# A helical minibinder for a flavodoxin-like protein

Our target is a flavodoxin-like domain-containing protein from Bacillota, possibly just one domain of it: MNIRVIYHSSKSGNTEKLAKAIAEALGVKAEHIGKGSISFSRPVDLLFVGDGIYWAKPHRITRKFFKKLNPAPIRNAAVFATYGNQFKIGDDLKKLLQDKGINVVGDPFTCKGASVGTKNHGHPDETDLQNVMAFAQNIVALVK

Our starting binder has 84 residues: MTLFEKAEAFVRDLIRAYGNGELTDAQVDQLQMEQLQELGLDFGVQMLAALDKLGNANEKDPKISETVDELYSRLAEAMNAYAQ

Backbone model:
Amino acid sequence: MNIRVIYHSSKSGNTEKLAKAIAEALGVKAEHIGKGSISFSRPVDLLFVGDGIYWAKPHRITRKFFKKLNPAPIRNAAVFATYGNQFKIGDDLKKLLQDKGINVVGDPFTCKGASVGTKNHGHPDETDLQNVMAFAQNIVALVK
Amino acid sequence: MTLFEKAEAFVRDLIRAYGNGELTDAQVDQLQMEQLQELGLDFGVQMLAALDKLGNANEKDPKISETVDELYSRLAEAMNAYAQ
């Protein structure tokens, strides 16, 4: 099974923590959308896609990536996200993928992400990381 | 000037100053928070829209595009803090 983990995360690193936990649980690498070349030269059985979603839209880097992406190699996807105060969450990222014709498996995983200098301090925490790892294993089981 | 035109003017100046190294990250965060405190979350939404517009118009310029992406992230975080 070819599994890929891609994400966008700001300098605060909230979504990066989730992506790295998923990647560790599945024995793959977490690939940052804005910091490298991401291509799908062979079929991807399961793509984990993560973003920090604060104001009802995925980050513009994430939106730009999927605007240009050929979705044909991607058989299944799953979504994870961090949020600040606004709980209109992973559903917008899920919709972005579905609008490209990508099959999204399961509900998005979401948790709080620490804001610069104030709210949600310590998040994602160890419990959040354990929960996202369990989420990833559950999604893999569903795709099999 | 419309609310969006005010937001676009502010964002153009911020892209220039931050992109040229004239502002630290802390100065950017302070300037954006001051706009939110003065004009509210509706202005913040217009600033996000202006960043999208200017980033899309300059997507082939890596310096501008990277500056816009960072300002977008910092503004979204400032708006979350403000909405407390």

Let's begin with the site. The target presents a basic helix, carrying R60, R63 and K64, beside loops that carry K11, Y54, W55 and H59. The binder meets this surface mainly with its third and fourth helices. Its L41, L48 and M79 lie against the target's W55, while its D52 and D69 form salt bridges to the basic helix.

Every structure and outcome here is computed, so the verdicts reflect predicted interfaces and no measured affinities. Each mutant is built from the running best and compared with it.

## G55Q

Versus the running best, for now the starting design, G55Q is predicted to bind far worse. This glycine in the binder's third helix only grazes the target's R60. With glutamine there, the complex cannot be placed reliably, so we have no new contacts to read. Perhaps a long side chain is hard to accommodate so near the arginine. We keep glycine.

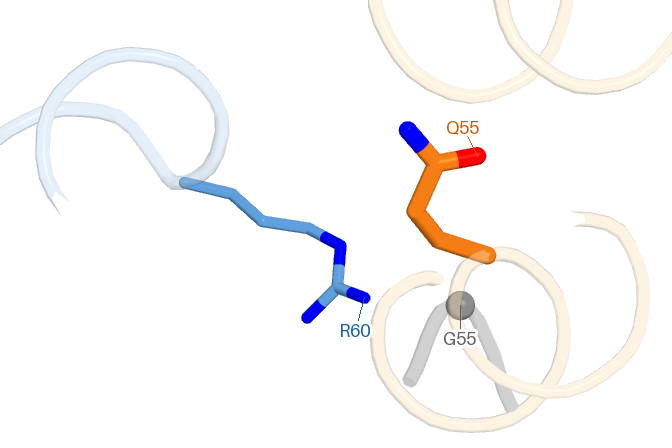
The binder's G55Q mutation near the target's R60, with the old side chain in gray, the new one in orange and target residues in blue. These views use one predicted model apiece and draw its polar contacts as dashes; the discussion ignores those that don't recur across predictions.

## E77N

Modeling suggests that, with E77N, the binder loses affinity for the target. E77, in the fourth helix, hydrogen bonds to the target's S10 and rests against its V116. The mutant yields no dependable binding geometry. Asparagine is shorter and uncharged, so it may be less able to reach the serine and accept its hydrogen bond. Glutamate stays.

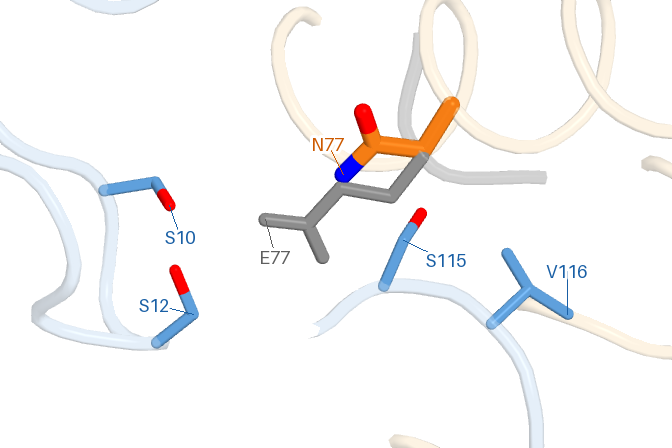
E77N on the binder, with the target's S10, S12, S115 and V116.

## Q84K

Should Q84K be adopted, we expect the target to be held more weakly. Q84, the binder's last residue, leans on the target's K119, and the mutant's position on the target is uncertain. Putting one lysine beside another could introduce repulsion where neutral glutamine has none. We leave Q84 alone.

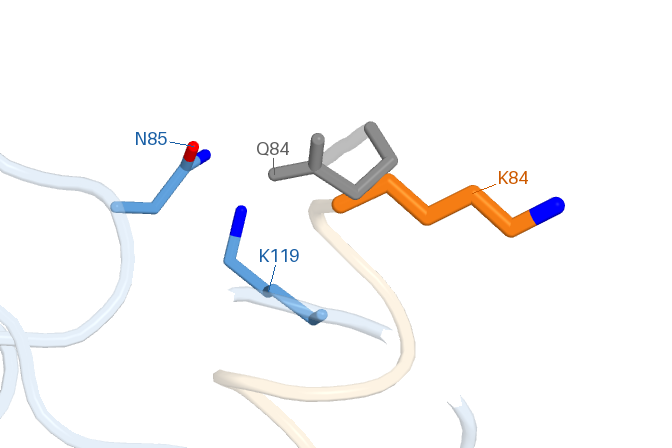
Q84K on the binder, beside the target's N85 and K119.

## Y72T

In silico, the Y72T mutant's affinity declines relative to the running best. Y72, in the fourth helix, lays its ring against the target's H59 and R60 and hydrogen bonds to its R63. No trustworthy arrangement emerges with threonine. It also has a hydroxyl, but on a side chain probably too short to supply the same reach or surface. Tyrosine remains.

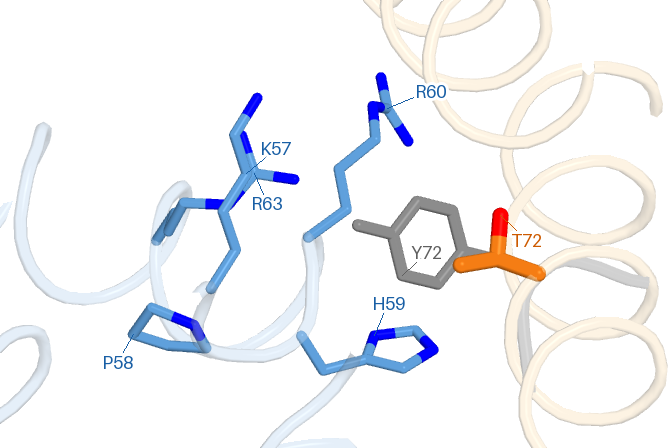
Y72T on the binder, with the target's K57, P58, H59, R60 and R63.

## V45E

Once V45E is adopted, the binder is predicted to bind more tightly. Valine, in the third helix, has no consistent contact with the target, whereas glutamate hydrogen bonds to the target's W55. That makes chemical sense, because tryptophan's ring NH is a donor and a carboxylate is a good acceptor.

The rest of the interface shifts too. The binder's N56 and E59 engage the target's K64, and its D69 settles against the target's H59. Meanwhile, the binder's D52, S65 and V68 let go of the target's R63, K64 and R60, respectively. The new bond may therefore be only part of the benefit. V45E becomes the running best.

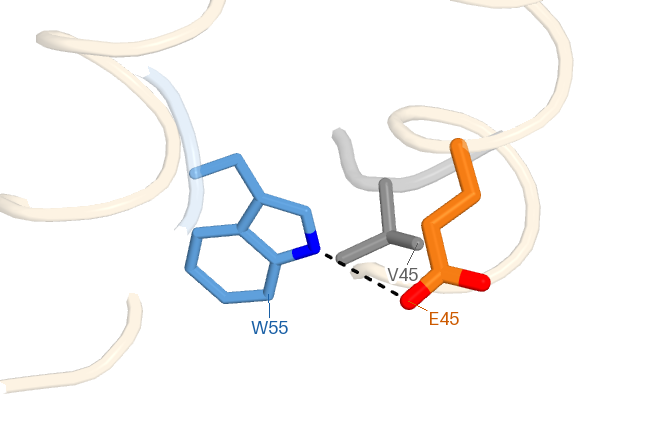
V45E on the binder, next to the target's W55.

## L48R

Versus the running best, L48R is computed to bind worse. Leucine, in the third helix, lies against the target's W55, and so does arginine, so that contact doesn't explain the drop. One possibility is that a positive charge is unwelcome near the target's K57. We keep leucine.

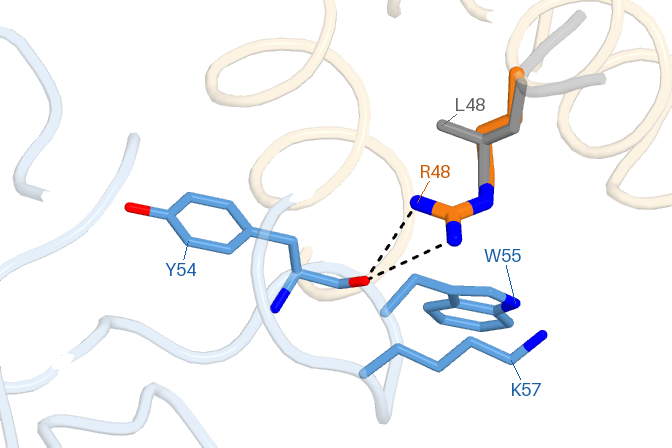
L48R on the binder, with the target's Y54, W55 and K57.

## N80E

Modeling suggests that, with N80E, the binder gains a great deal of affinity. In the running best, N80 sits late in the fourth helix and offers only a main-chain hydrogen bond to the target's N85. Glutamate fits against the target's I53, G84 and N85, and hydrogen bonds to the backbone of the latter two.

Backbone NH groups in a loop can make a good home for a carboxylate, and the longer side chain probably helps it get there. The binder's S73 loses touch with the target's Y54, apparently an affordable price. The running best is now V45E+N80E.

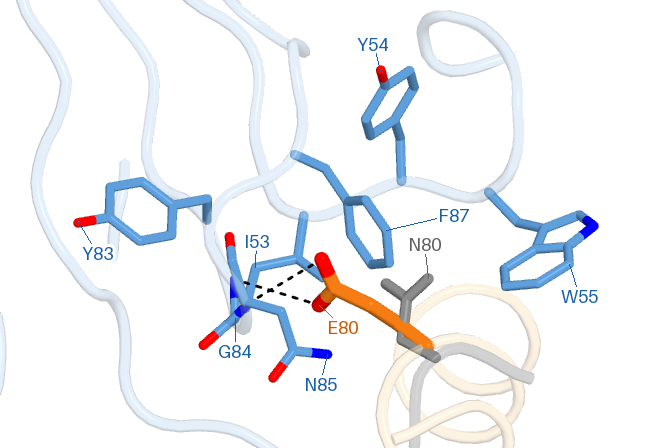
N80E on the binder, among the target's I53, Y54, W55, Y83, G84, N85 and F87.

## S65D

Should S65D be adopted, the target is expected to be held far more weakly. S65, in the fourth helix, has no regular partner in the running best. Aspartate forms a salt bridge with the target's R60, and the binder's D52 and V68 regain the target's R63 and R60, respectively. These gains don't account for the result, though the extra acid might disturb the groups already sharing that arginine. Serine stays.

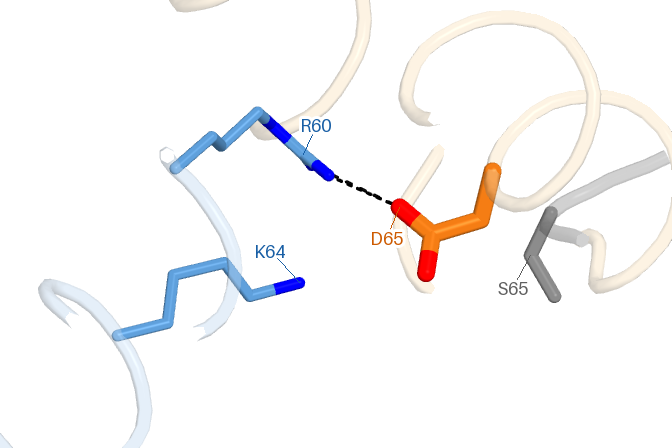
S65D on the binder, near the target's R60 and K64.

## G55E

In silico, the G55E mutant's affinity falls far below that of the running best. Where the binder's glycine just brushes the target's R60, glutamate presses against it and forms salt bridges with both R60 and K64. Yet like glutamine, it fares badly. The shared feature is added bulk, which suggests that this position needs to stay small even when charge pairing is available. We keep glycine.

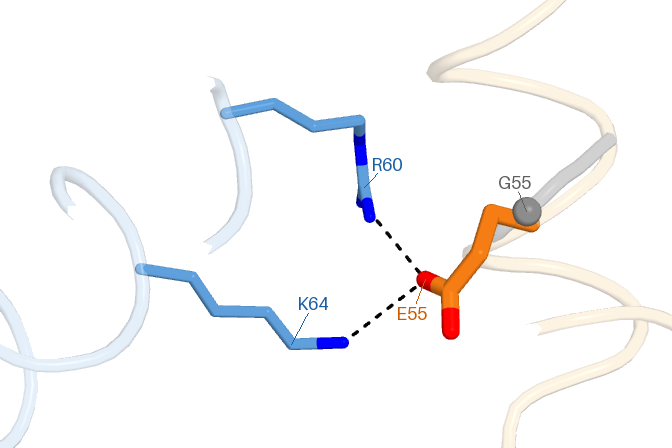
G55E on the binder, facing the target's R60 and K64.

## S73N

Once S73N is made, the binder is predicted to bind much more loosely. S73, in the fourth helix, hydrogen bonds to the target's H59. With asparagine, we get no reliable picture of the complex. An amide can hydrogen bond too, but it may not fit where the small hydroxyl does. Serine remains.

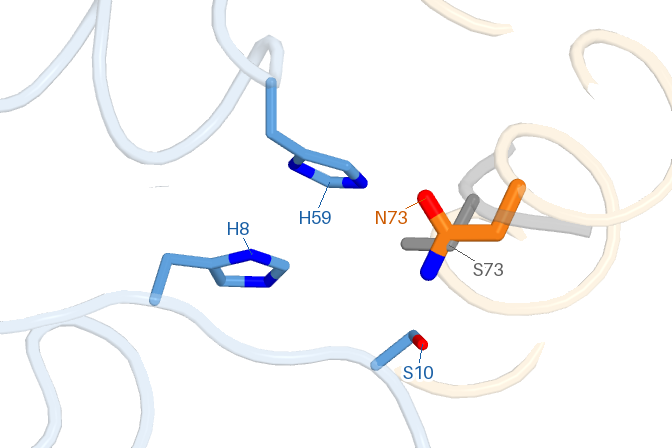
S73N on the binder, with the target's H8, S10 and H59.

## E80K

Versus the running best, E80K is predicted to bind far worse. The binder's E80 nestles against the target's I53 and bonds to the backbone of its G84 and N85, while the lysine mutant finds no convincing placement. Lysine has length but cannot accept hydrogen bonds with its side chain. Taken with N80E, this suggests that the loop wants an acceptor with enough reach. Glutamate stays.

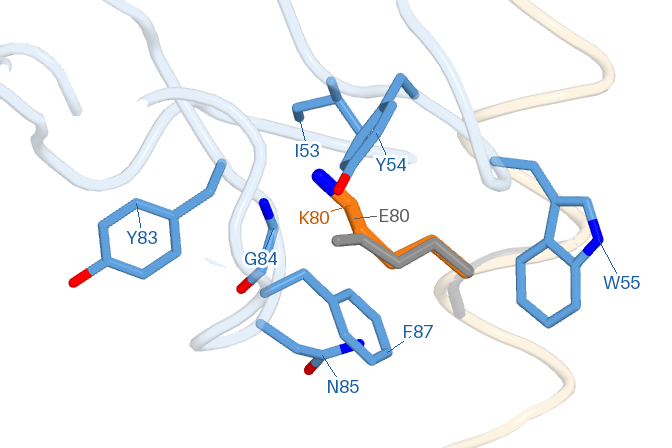
The binder's E80K mutant laid onto the earlier design's pose, with the target's I53, Y54, W55, Y83, G84, N85 and F87.

## R74K

Modeling suggests that, with R74K, the binder gains affinity. Arginine, in the fourth helix, only skims the target's V116, and lysine has no lasting contact at all. What appears instead is a hydrogen bond from the binder's E77 to the target's S115. The benefit may be indirect, with the slimmer lysine leaving that glutamate freer to settle. The running best becomes V45E+N80E+R74K.

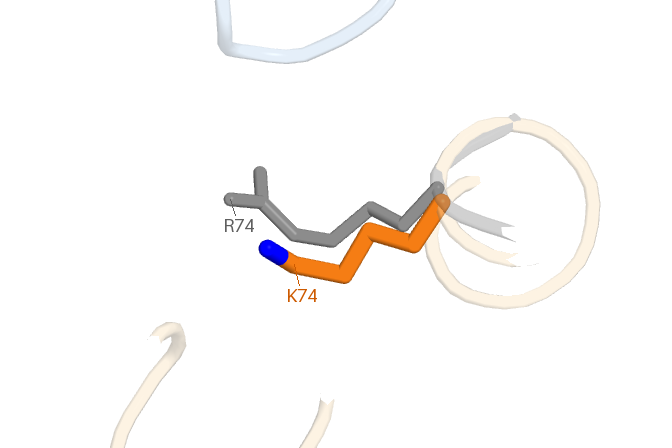
R74K on the binder, with no target residue close enough to be drawn.

## Y72F

Should Y72F be adopted, we expect a much weaker hold on the target. Phenylalanine keeps the binder's ring against the target's H59 and R60 and also touches its Y54, but the hydrogen bond to R63 goes with the hydroxyl.

Elsewhere, the binder's L48, D52 and S73 gain contacts, while its E70 loses the target's K11 backbone and its E77 loses the target's Y54 and S115. Since neither threonine nor phenylalanine substitutes well, the position seems to need both the ring and the hydroxyl at its tip. We keep tyrosine.

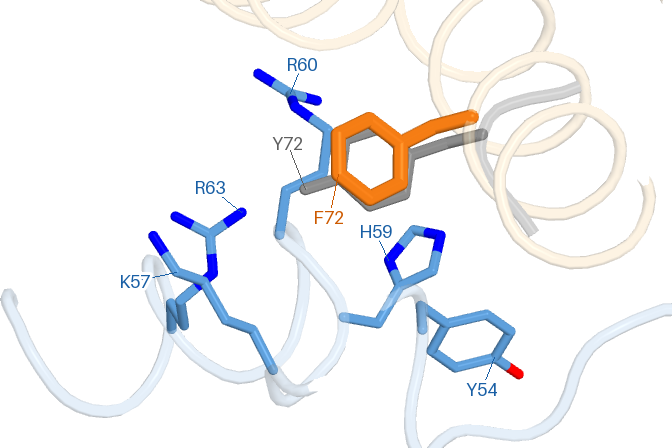
Y72F on the binder, with the target's Y54, K57, H59, R60 and R63.

## N56W

In silico, the N56W mutant's affinity drops steeply relative to the running best. N56, in the third helix, hydrogen bonds to the target's R60 and K64. The mutant's binding mode is unresolved, but tryptophan has no side-chain oxygen to accept those bonds, and its bulk may crowd the site. Asparagine stays.

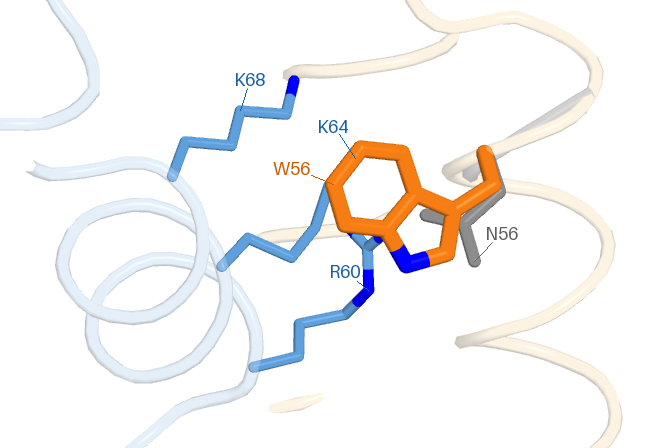
The binder's N56W mutant laid onto the earlier design's pose, with the target's R60, K64 and K68.

## L48F

Once L48F is made, the binder is predicted to bind about as before. Its leucine by now makes only glancing contact with the target's W55. Phenylalanine meets that ring more fully, and the binder's E77 fits closer against the target's S115, without a clear payoff. This position appears to tolerate either hydrophobic residue better than arginine. We stay with leucine.

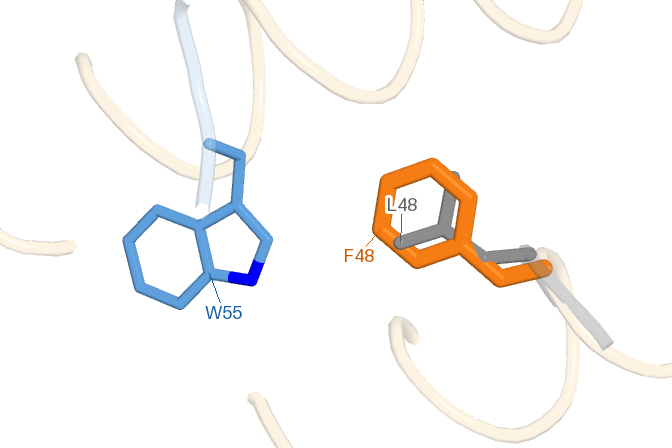
L48F on the binder, beside the target's W55.

## N56D

Versus the running best, N56D is computed to bind worse. Aspartate turns the hydrogen bonds with the target's R60 and K64 into salt bridges. The binder's D52 and V68 regain the target's R63 and R60, respectively, but its E77 loses the bond to the target's S115.

With the binder's D52, E59 and D69 already serving this patch, another acid may crowd like charges together. A compact, neutral acceptor seems to suit it better than either aspartate or tryptophan. Asparagine remains.

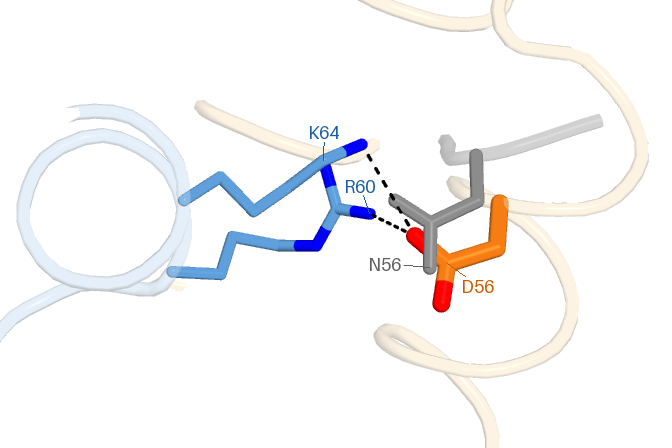
N56D on the binder, facing the target's R60 and K64.

## D69F

Modeling suggests that, with D69F, the binder loses much of its affinity. D69, in the fourth helix, forms a salt bridge with the target's R60, sits against its H59 and I61, and makes a main-chain hydrogen bond to H59. The mutant cannot be positioned with confidence. Phenylalanine removes the charge and adds a large ring, and either change could be responsible. We keep aspartate.

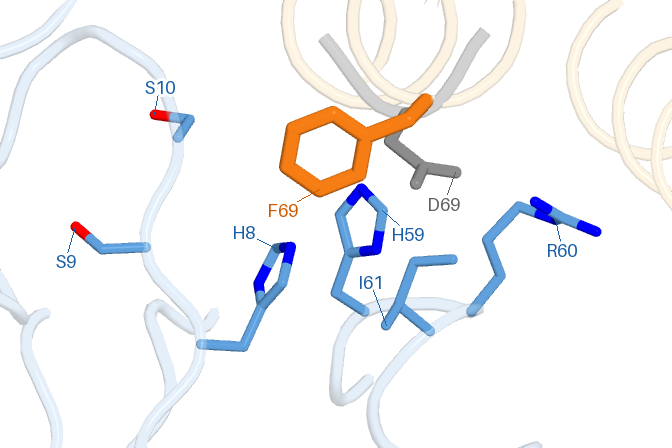
D69F on the binder, with the target's H8, S9, S10, H59, R60 and I61.

## The final design

The best design overall is V45E+N80E+R74K, predicted with a confident interface and far better binding than the start: MTLFEKAEAFVRDLIRAYGNGELTDAQVDQLQMEQLQELGLDFGEQMLAALDKLGNANEKDPKISETVDELYSKLAEAMEAYAQ

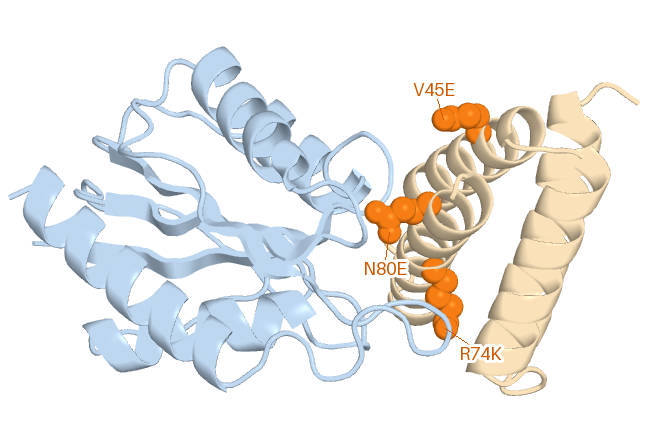
The whole final complex, with the target in pale blue, the binder in pale orange and the side chains that differ from the start as orange spheres.

## What this target wants

Around the target's W55, the predictions favor nonpolar contact, supplied by the binder's L41, M79 and A83, together with a hydrogen bond from its E45. Binder position 48 takes leucine or phenylalanine. At the target's G84 and N85 loop, they strongly favor glutamate at binder position 80, which in the final model also pairs with the target's K119.

Along the target's H59 and basic helix, the favored binder residues are aspartate at 69, tyrosine at 72, serine at 73 and neutral asparagine at 56, with glycine leaving room at 55. The predictions also prefer glutamate at 77, near the target's S115, and lysine over arginine at 74. The binder's D52 and E59 add salt bridges to the helix, and its Y18, D25 and E70 engage the target's K11, though none of these is tested by mutation.

Finally, the predictions argue against positive charge at binder positions 48, 80 and 84, against the larger residues tried at 55, 56, 69 and 73, and against more acids at 55, 56 or 65. Each of those acids makes a new salt bridge and still lowers predicted affinity. The mutations that bring a gain all sit away from the basic helix, at positions that had little contact with the target in the running best.